Residue replacements in a minibinder against a YwqK family antitoxin

Target, a toxin-antitoxin system YwqK family antitoxin from Eubacteriales (possibly a single domain of it): MQNKLLDRDFILSNGIDYDELEVDYDRFGDKEFILCEGKEKFFSGITYSLFPNGNIEFYAFFREGFKEGEFVQFYEDNKIKCIQNMRRGRTYGIRRMFYKDGTKKLEARYEYGVCLTLKEWDEEGNLIKNKSEPTEDDIKLRNSQEKCYKNIIERELYGSK

Starting design, a minibinder of 63 residues: MSELEEQIKFLKEQIKYYKENKEEGFENIEILENKSKSPEYSEEDSKEVSDSAKDIRKYLEES

Folding the sequences together gives this model.
């Protein structure tokens, strides 16, 4: 496994508590924009949340108000619960989940938020679900999301939000 | 949040794109509706997708 996780001291020193950030929503009330400085600026940087016991619940990287880069979730005892990467709010790449005892639970490949392949194991290590390839509908959704993503990037290059 | 819920949310987030590309929007909605009918999804997930689809379709059909 190639991921190097941030440690607690780095997260606390360089990140902002998620509860201190501000939230705004789109016209349907569903999309979350993460803002700072009195809603004058989209947030870029690291944010985190803590369990009541002070351990990290999650940390995430943000760029211009959306998750971009690592998003890591933990159990209350600092064991890893989920590791994934985000591209403008959408899971992209490999997503891994683990049970509380550290054994693997799920490994899936995403592109633009669409699950293309997936393996899931029970707590005894038996493979209980195996999606070895995307369906035709998965590919259609994935391609639509890719087009939308590129359109969003083009609109942002023209300076309009 | 299930993949279906996230994909509905993304359609809403991208609504300007789909307003300009209505056929693609309608096709994606139909795909999500069909996926929600699979036995692996609850009646609650299917209803949530159906309700959201109505809202999105109404918006896309407006001039």
């Amino acid at each position: 496994m190639q991921n190097k996780l941030l440690d607690r001291d780095f997260i606390l020193s360089n990140g902002i508590d998620y509860d201190e950030l501000e939230v705004d929503y789109d016209r349907f009330g569903d999309k979350e924009f993460i803002l700072c400085e009195g809603k004058e600026k989209f947030f870029s940087g690291i944010t985190y949340s803590l369990f009541p016991n002070g351990n990290i619940e999650f940390y995430a990287f943000f760029r211009e108000g959306f998750k971009e880069g690592e998003f890591v979730q933990f159990y209350e005892d600092n064991k890893i619960k989920c590791i994934q990467n985000m591209r403008r709010g959408r899971t992209y790449g490999i997503r891994r989940m683990f049970y509380k005892d550290g054994t693997k639970k799920l490994e899936a490949r995403y592109e633009y938020g669409v699950c293309l392949t997936l393996k899931e194991w029970d707590e005894e290590g038996n493979l209980i679900k195996n999606k070895s390839e995307p369906t035709e509908d998965d590919i259609k959704l994935r391609n639509s999301q890719e087009k939308c993503y590129k359109n969003i990037i083009e609109r942002e290059l023209y300076g309009s939000k | 949040m299930s993949e279906l819920e996230e994909q509905i949310k993304f359609l809403k987030e991208q609504i300007k794109y789909y307003k300009e590309n209505k056929e693609e929007g309608f096709e994606n909605i139909e795909i999500l509706e069909n996926k929600s009918k699979s036995p692996e999804y609850s009646e609650e997930d299917s209803k949530e997708v159906s309700d959201s689809a109505k809202d999105i379709r109404k918006y896309l059909e407006e001039s």

In the starting model, the binder's first helix ran past target strand residue C115, the loop residues F28, D30, K31, R90 and G113, and a helical surface around C148. Its second helix lay along target D137 to S144, gathering N28, I31, L32 and K35 around the target's L141. Its third helix reached target R27 and F28 through Y59.

All structures and binding effects described here were predicted by computation, and none was measured in an experiment. Each trial made replacements in the best design so far, called the template.

Trial 1. I15→R replaced an isoleucine in binder helix 1 that rested against target F28. Predicted binding improved, and the variant became the template. The arginine kept the F28 contact and added a salt bridge to target D26. It probably suited this loop because its long aliphatic stem could cover the aromatic ring while its charged tip reached a neighbouring acid.

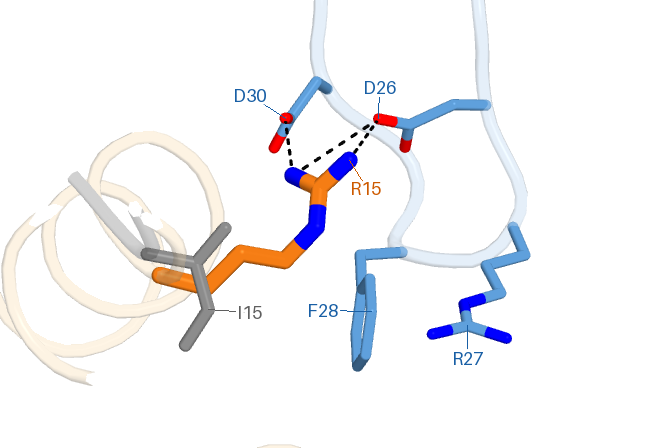
I15→R with target D26, R27, F28 and D30, showing the old side chain in gray, the new one in orange and target residues in blue. Throughout, dashed lines are the polar contacts of just the one model drawn; a bond that most other predictions lack is treated as absent in the text.

Trial 2. E3→L/E13→H removed two acids from helix 1. E3 had touched target V114 and C115, hydrogen bonded to the C115 backbone and sat near the like charge of D138, while E13 had lain against another target acid, D30. The variant ranked worse and was dropped. L3 contacted target Y110 and C115, and H13 met target Y25, D30 and K31. Losing the backbone hydrogen bond may have outweighed any relief from repulsion, although either replacement could have been responsible.

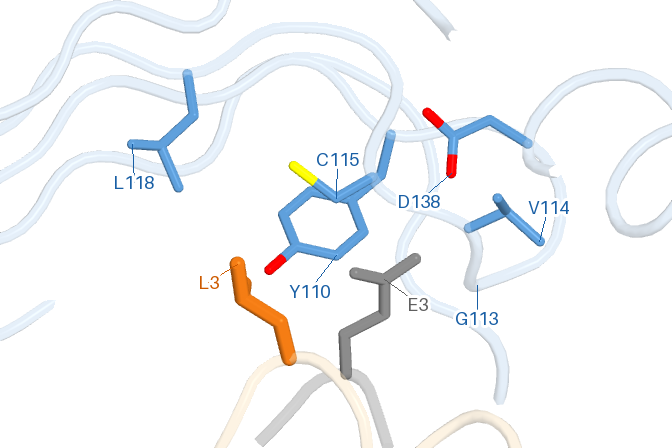
E3→L with target Y110, V114, C115 and D138.

Trial 3. D55→E lengthened an acid in helix 3 that only grazed target F28. Predicted binding was essentially unchanged, so the template stayed. The glutamate reached far enough to lie against F28, but a flexible, charged side chain probably had little to gain from meeting that ring.

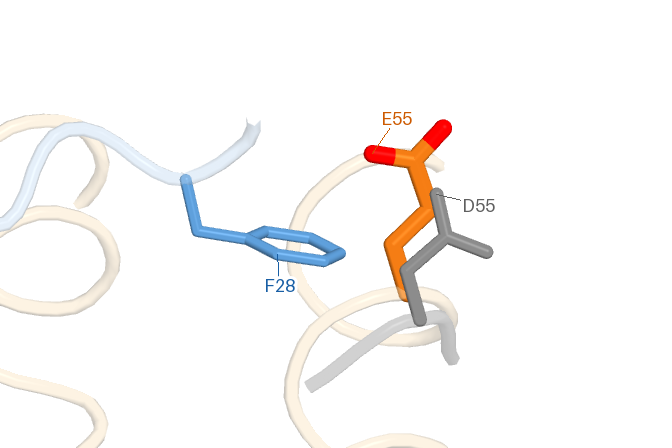
D55→E beside target F28.

Trial 4. L32→Y put a tyrosine in helix 2 where leucine had been in contact with target L141. The predicted effect was strongly negative, and L32 was retained. The variant could not be placed reliably on the target, leaving no new contacts to interpret. One possibility is that a polar hydroxyl at the end of a rigid ring fitted poorly into this hydrophobic contact.

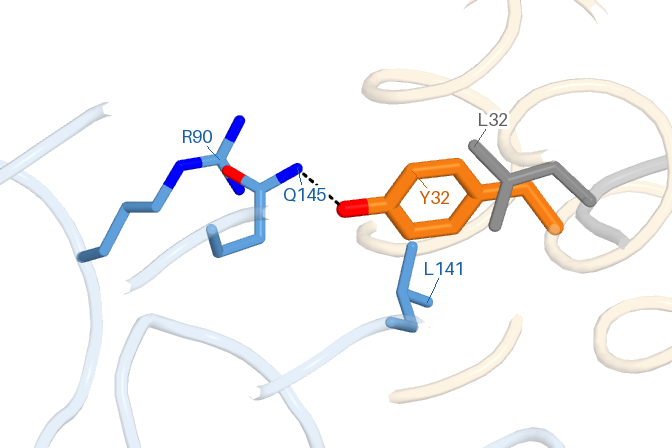
L32→Y with target R90, L141 and Q145.

Trial 5. N28→L/L32→V changed two helix 2 residues that touched target L141, of which N28 also hydrogen bonded to target S144. Predicted binding was reduced, and neither replacement was kept. L28 lay against L141 and S144 without the hydrogen bond, and the shorter V32 scarcely reached L141. Binder F10 gained contacts with target Q145 and C148, and binder E13 paired with target R90. These gains apparently did not offset the lost bond, the thinner packing, or both.

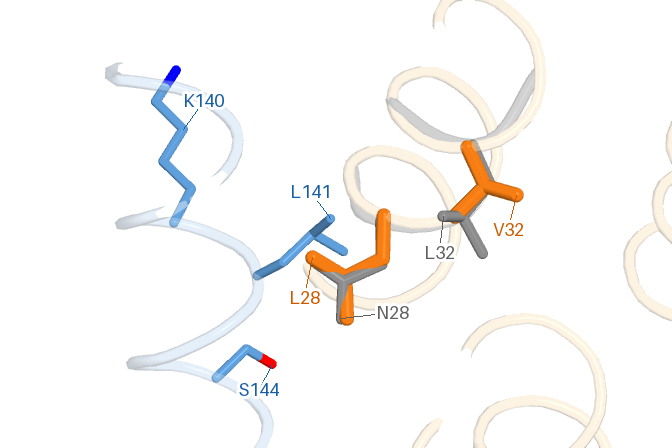
N28→L/L32→V with target K140, L141 and S144.

Trial 6. Q7→R replaced a helix 1 glutamine that hydrogen bonded to the target backbone at Y112 and G113. The design ranked far worse and was set aside. No dependable bound arrangement emerged for it. The glutamine's compact, neutral amide probably matched those backbone groups in a way that the longer, charged arginine could not.

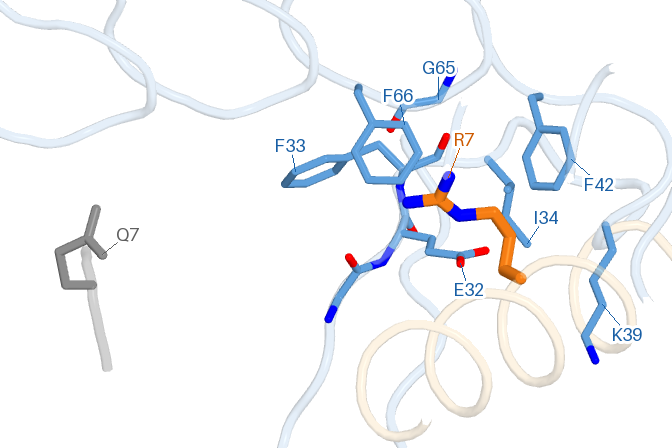
Q7→R, with the variant overlaid on the template's pose and target residues including K31, F33, K39 and F66.

Trial 7. Q14→D/K16→E introduced two acids into helix 1. Q14 had touched target C148, whereas K16 had no consistent partner on the target. The predicted effect was positive, and both replacements entered the template. D14 stayed against C148 and formed salt bridges with target K31 and R90, while E16 paired with target R27 and contacted F28. Binder E13 also picked up K31 and R90. The acids probably complemented the basic side chains of these loops, though their separate contributions were not resolved.

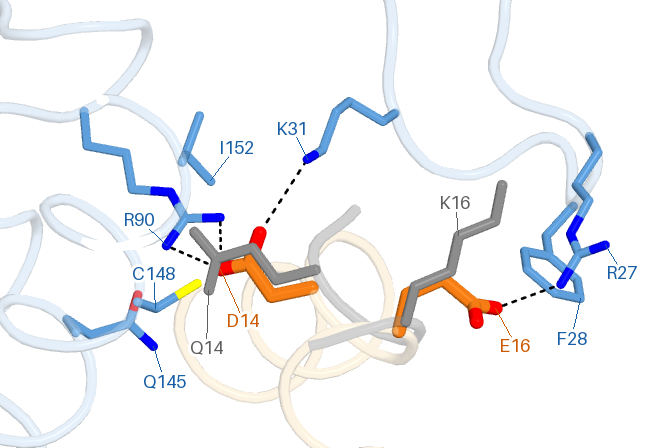
Q14→D/K16→E with target R27, F28, K31, R90 and C148.

Trial 8. E13→D shortened the helix 1 glutamate that now lay along target D30 and K31 and formed a salt bridge with R90. This reduced predicted binding, so E13 stayed. The aspartate was left with a backbone hydrogen bond to target K31, and binder E16 lost its contact with target F28. Since the charge was the same, the likely cause was reach: the shorter acid no longer paired with R90.

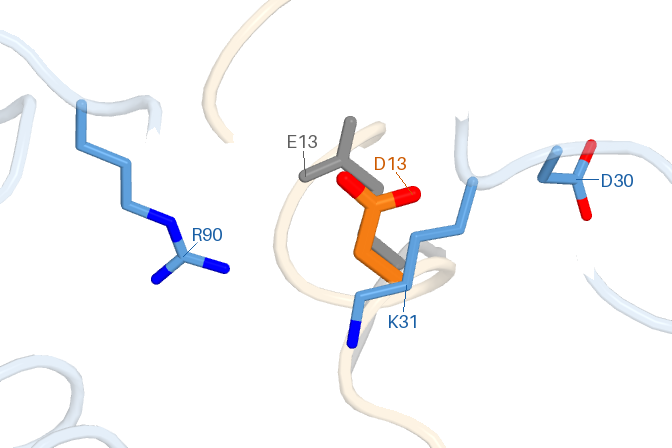
E13→D with target D30, K31 and R90.

Trial 9. Y17→I exchanged a helix 1 tyrosine that rested on target K147, C148 and N151. The variant ranked level with the template and was not adopted. Isoleucine kept C148 and N151 and traded K147 for I152, while binder Y18 also came against C148. This stretch of target helix seemed to accept aliphatic packing as readily as aromatic packing.

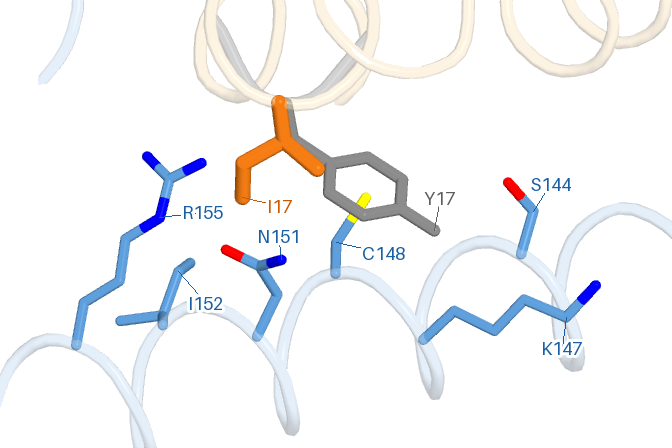
Y17→I with target K147, C148, N151 and I152.

Trial 10. L32→N placed an amide at the helix 2 position where leucine met target L141. Predicted binding was greatly reduced, and the template kept its leucine. The model gave no trustworthy placement from which to read contacts. Asparagine is close to leucine in size, so its polarity was the more likely problem, perhaps together with its weaker tendency to form a helix.

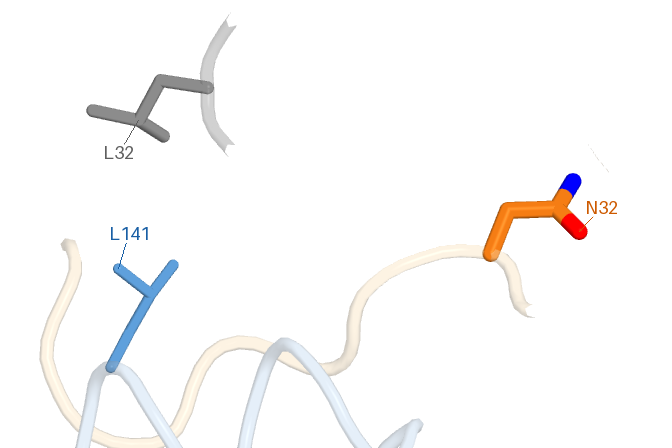
L32→N beside target L141, with the variant overlaid on the template's pose.

Trial 11. E3→Y replaced the glutamate near the start of helix 1, which in this template merely sat close to the like-charged target D138. The variant ranked better and took over as the template. The tyrosine lay against target C115 and hydrogen bonded to its backbone. It probably helped by removing the repulsion while supplying both packing and a polar bond, a combination that the leucine of trial 2 could not offer.

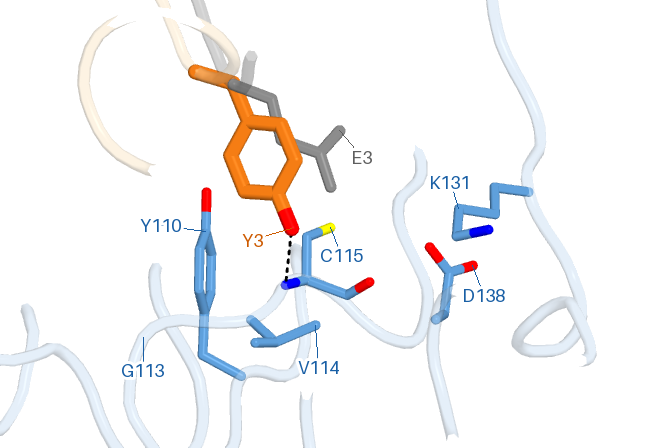
E3→Y with target Y110, V114, C115 and D138.

Trial 12. E24→A trimmed a helix 2 glutamate that hydrogen bonded to target S144 and formed a salt bridge with K147. The predicted effect was neutral, and the template was left as it was. Alanine made neither interaction and only brushed S144. Those polar contacts may have been worth little more than the interactions with water that they displaced, or alanine's preference for helices may have compensated.

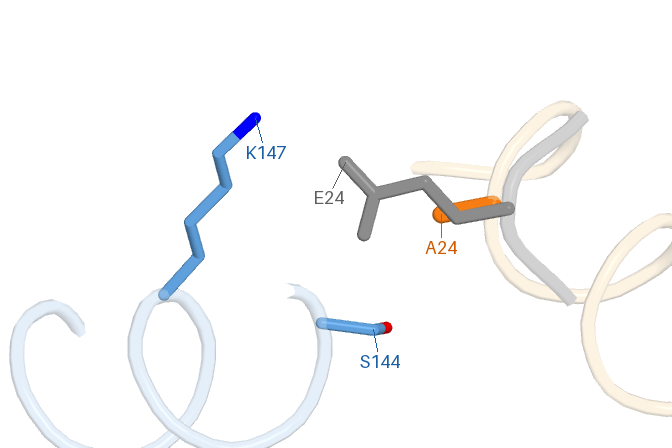
E24→A with target S144 and K147.

Trial 13. R15→K/Y18→E altered two helix 1 residues. R15 had covered target F28 and, in this template, paired with D30, while Y18 had hydrogen bonded to target S144 and Q145. The pair ranked much worse and was discarded. K15 hardly reached F28 and made no salt bridge, and E18 found no stable partner. Weakening the hold on both the target loop and the target helix probably explained the size of the drop, but it could not be assigned to either replacement alone.

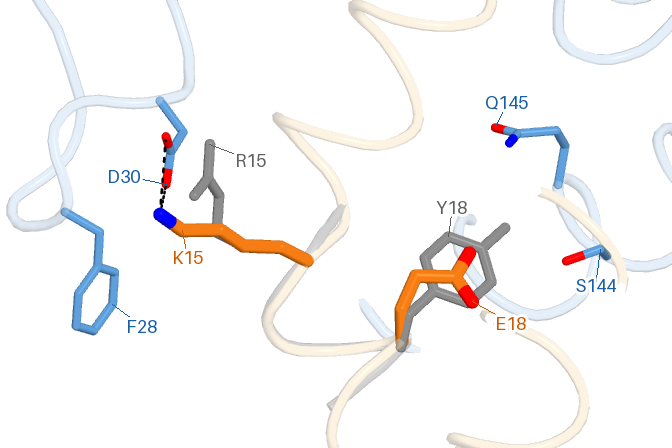
R15→K/Y18→E with target F28, D30, S144 and Q145.

Trial 14. Y59→Q removed a helix 3 ring that leaned on target F28. Predicted binding stayed about the same, and the replacement was not carried forward. Glutamine made no lasting contact with the target, while binder Y18 gained one with target C148. The ring may have been dispensable because binder R15 and E16 already covered F28.

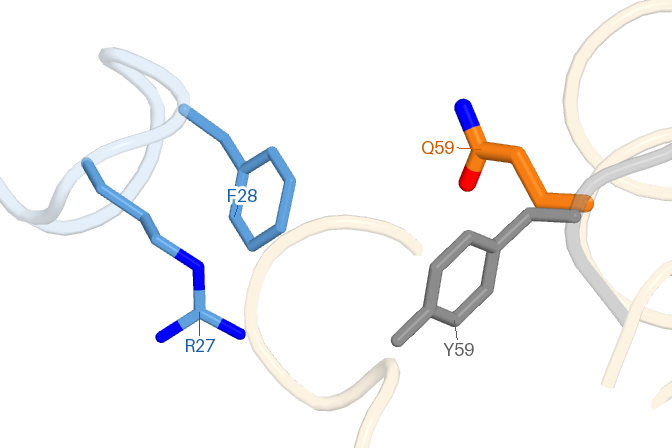
Y59→Q with target R27 and F28.

Trial 15. F10→Y/L32→F changed a helix 1 ring lying on target R90 and G113, together with the helix 2 leucine on target L141. The ranking hardly moved, and the template stood. Both new residues kept their predecessors' partners. Elsewhere, binder K12 gained a salt bridge to target D30, while bridges to target D138, K140 and K147 were lost. Unless the two replacements offset each other, position 32 tolerated a nonpolar ring, suggesting that the hydroxyl mattered more than bulk in trial 4.

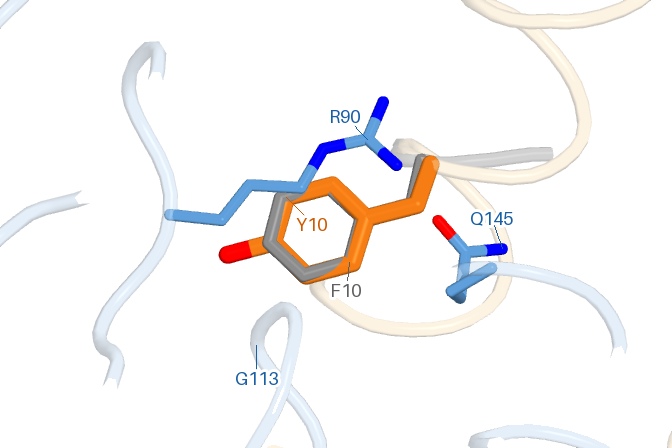
F10→Y with target R90, G113 and Q145.

Trial 16. E13→K/R15→E reversed two charges in helix 1. E13 had touched target D30 and K31 and paired with R90, and R15 had touched target F28 and paired with D30. The predicted effect was large and negative, so both were rejected. K13 hydrogen bonded to the backbone of target K31, while E15 contacted target F28 and formed a salt bridge with R27. The binder's net charge was the same, which suggested that the placement of charges mattered and that the new bridge could not make up for those lost.

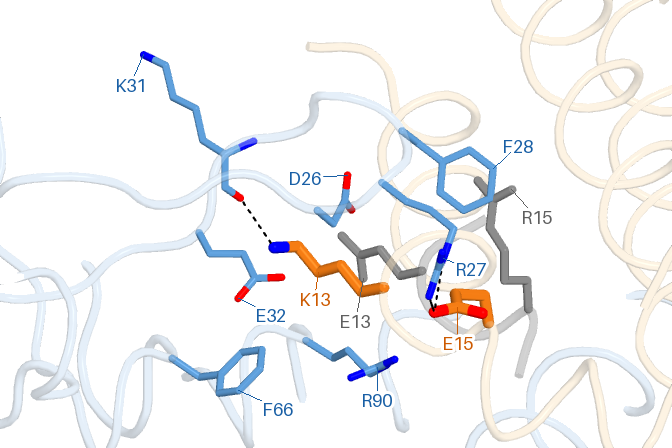
E13→K/R15→E with target D26, R27, F28, K31 and R90.

Trial 17. I31→A/Y59→W shrank a helix 2 residue touching target D137, K140 and L141, and enlarged the helix 3 ring on target F28. Predicted binding was about unchanged, and neither replacement was taken up. A31 still reached D137 and L141, although binder E27 lost its salt bridge to target K140. W59 did not settle against the target. Position 31 probably sat close enough to the target helix for a methyl group to suffice, and the contact from position 59 again appeared optional.

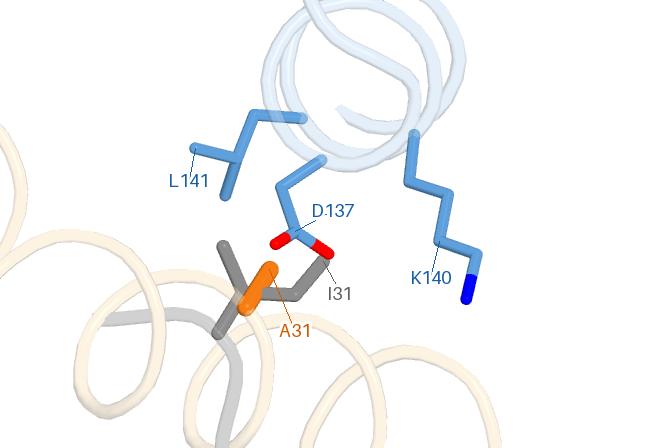
I31→A with target D137, K140 and L141.

The best design overall was the template established in trial 11, carrying E3→Y/Q14→D/I15→R/K16→E. It ranked far better than the starting design, and its interface was predicted with confidence.

Final design: MSYLEEQIKFLKEDREYYKENKEEGFENIEILENKSKSPEYSEEDSKEVSDSAKDIRKYLEES

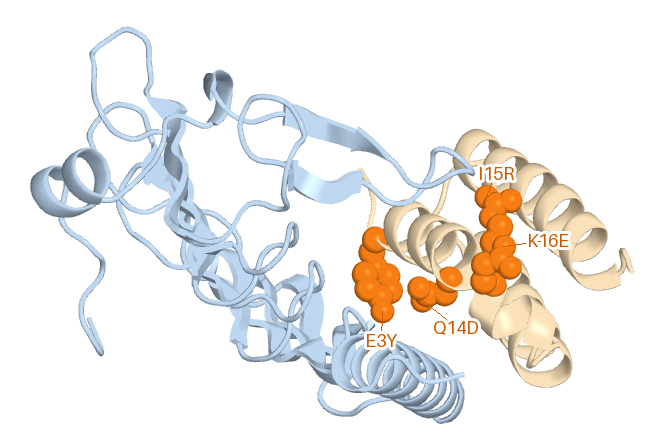
The whole final complex, with the target in pale blue, the binder in pale orange and the side chains that differ from the start as orange spheres.

Against this target, the predictions favored a first helix whose charges matched the target loops position by position. That meant a glutamate at binder position 13, long enough to reach target R90, and an arginine at 15 to cover target F28 and pair with D26 or D30. Acids at 14 and 16, tested only together, faced target R90 and R27. The predictions also favored neutral side chains that hydrogen bonded to the target backbone, with binder Y3 at target C115 and binder Q7 at target G113.

Along the target helix, the models preferred a sizeable nonpolar residue at binder position 32 against target L141, either leucine or apparently phenylalanine. The hydrogen bonds from binder Y18 and N28 to target S144 looked worth preserving, although neither residue was replaced alone. Binder positions 17, 24, 31, 55 and 59 tolerated the replacements tried, as did position 10 with another aromatic ring. The changes to avoid, by these predictions, were a polar group at 32, arginine at 7, a shorter acid at 13, reversed charges at 13 and 15, and lysine at 15 combined with glutamate at 18.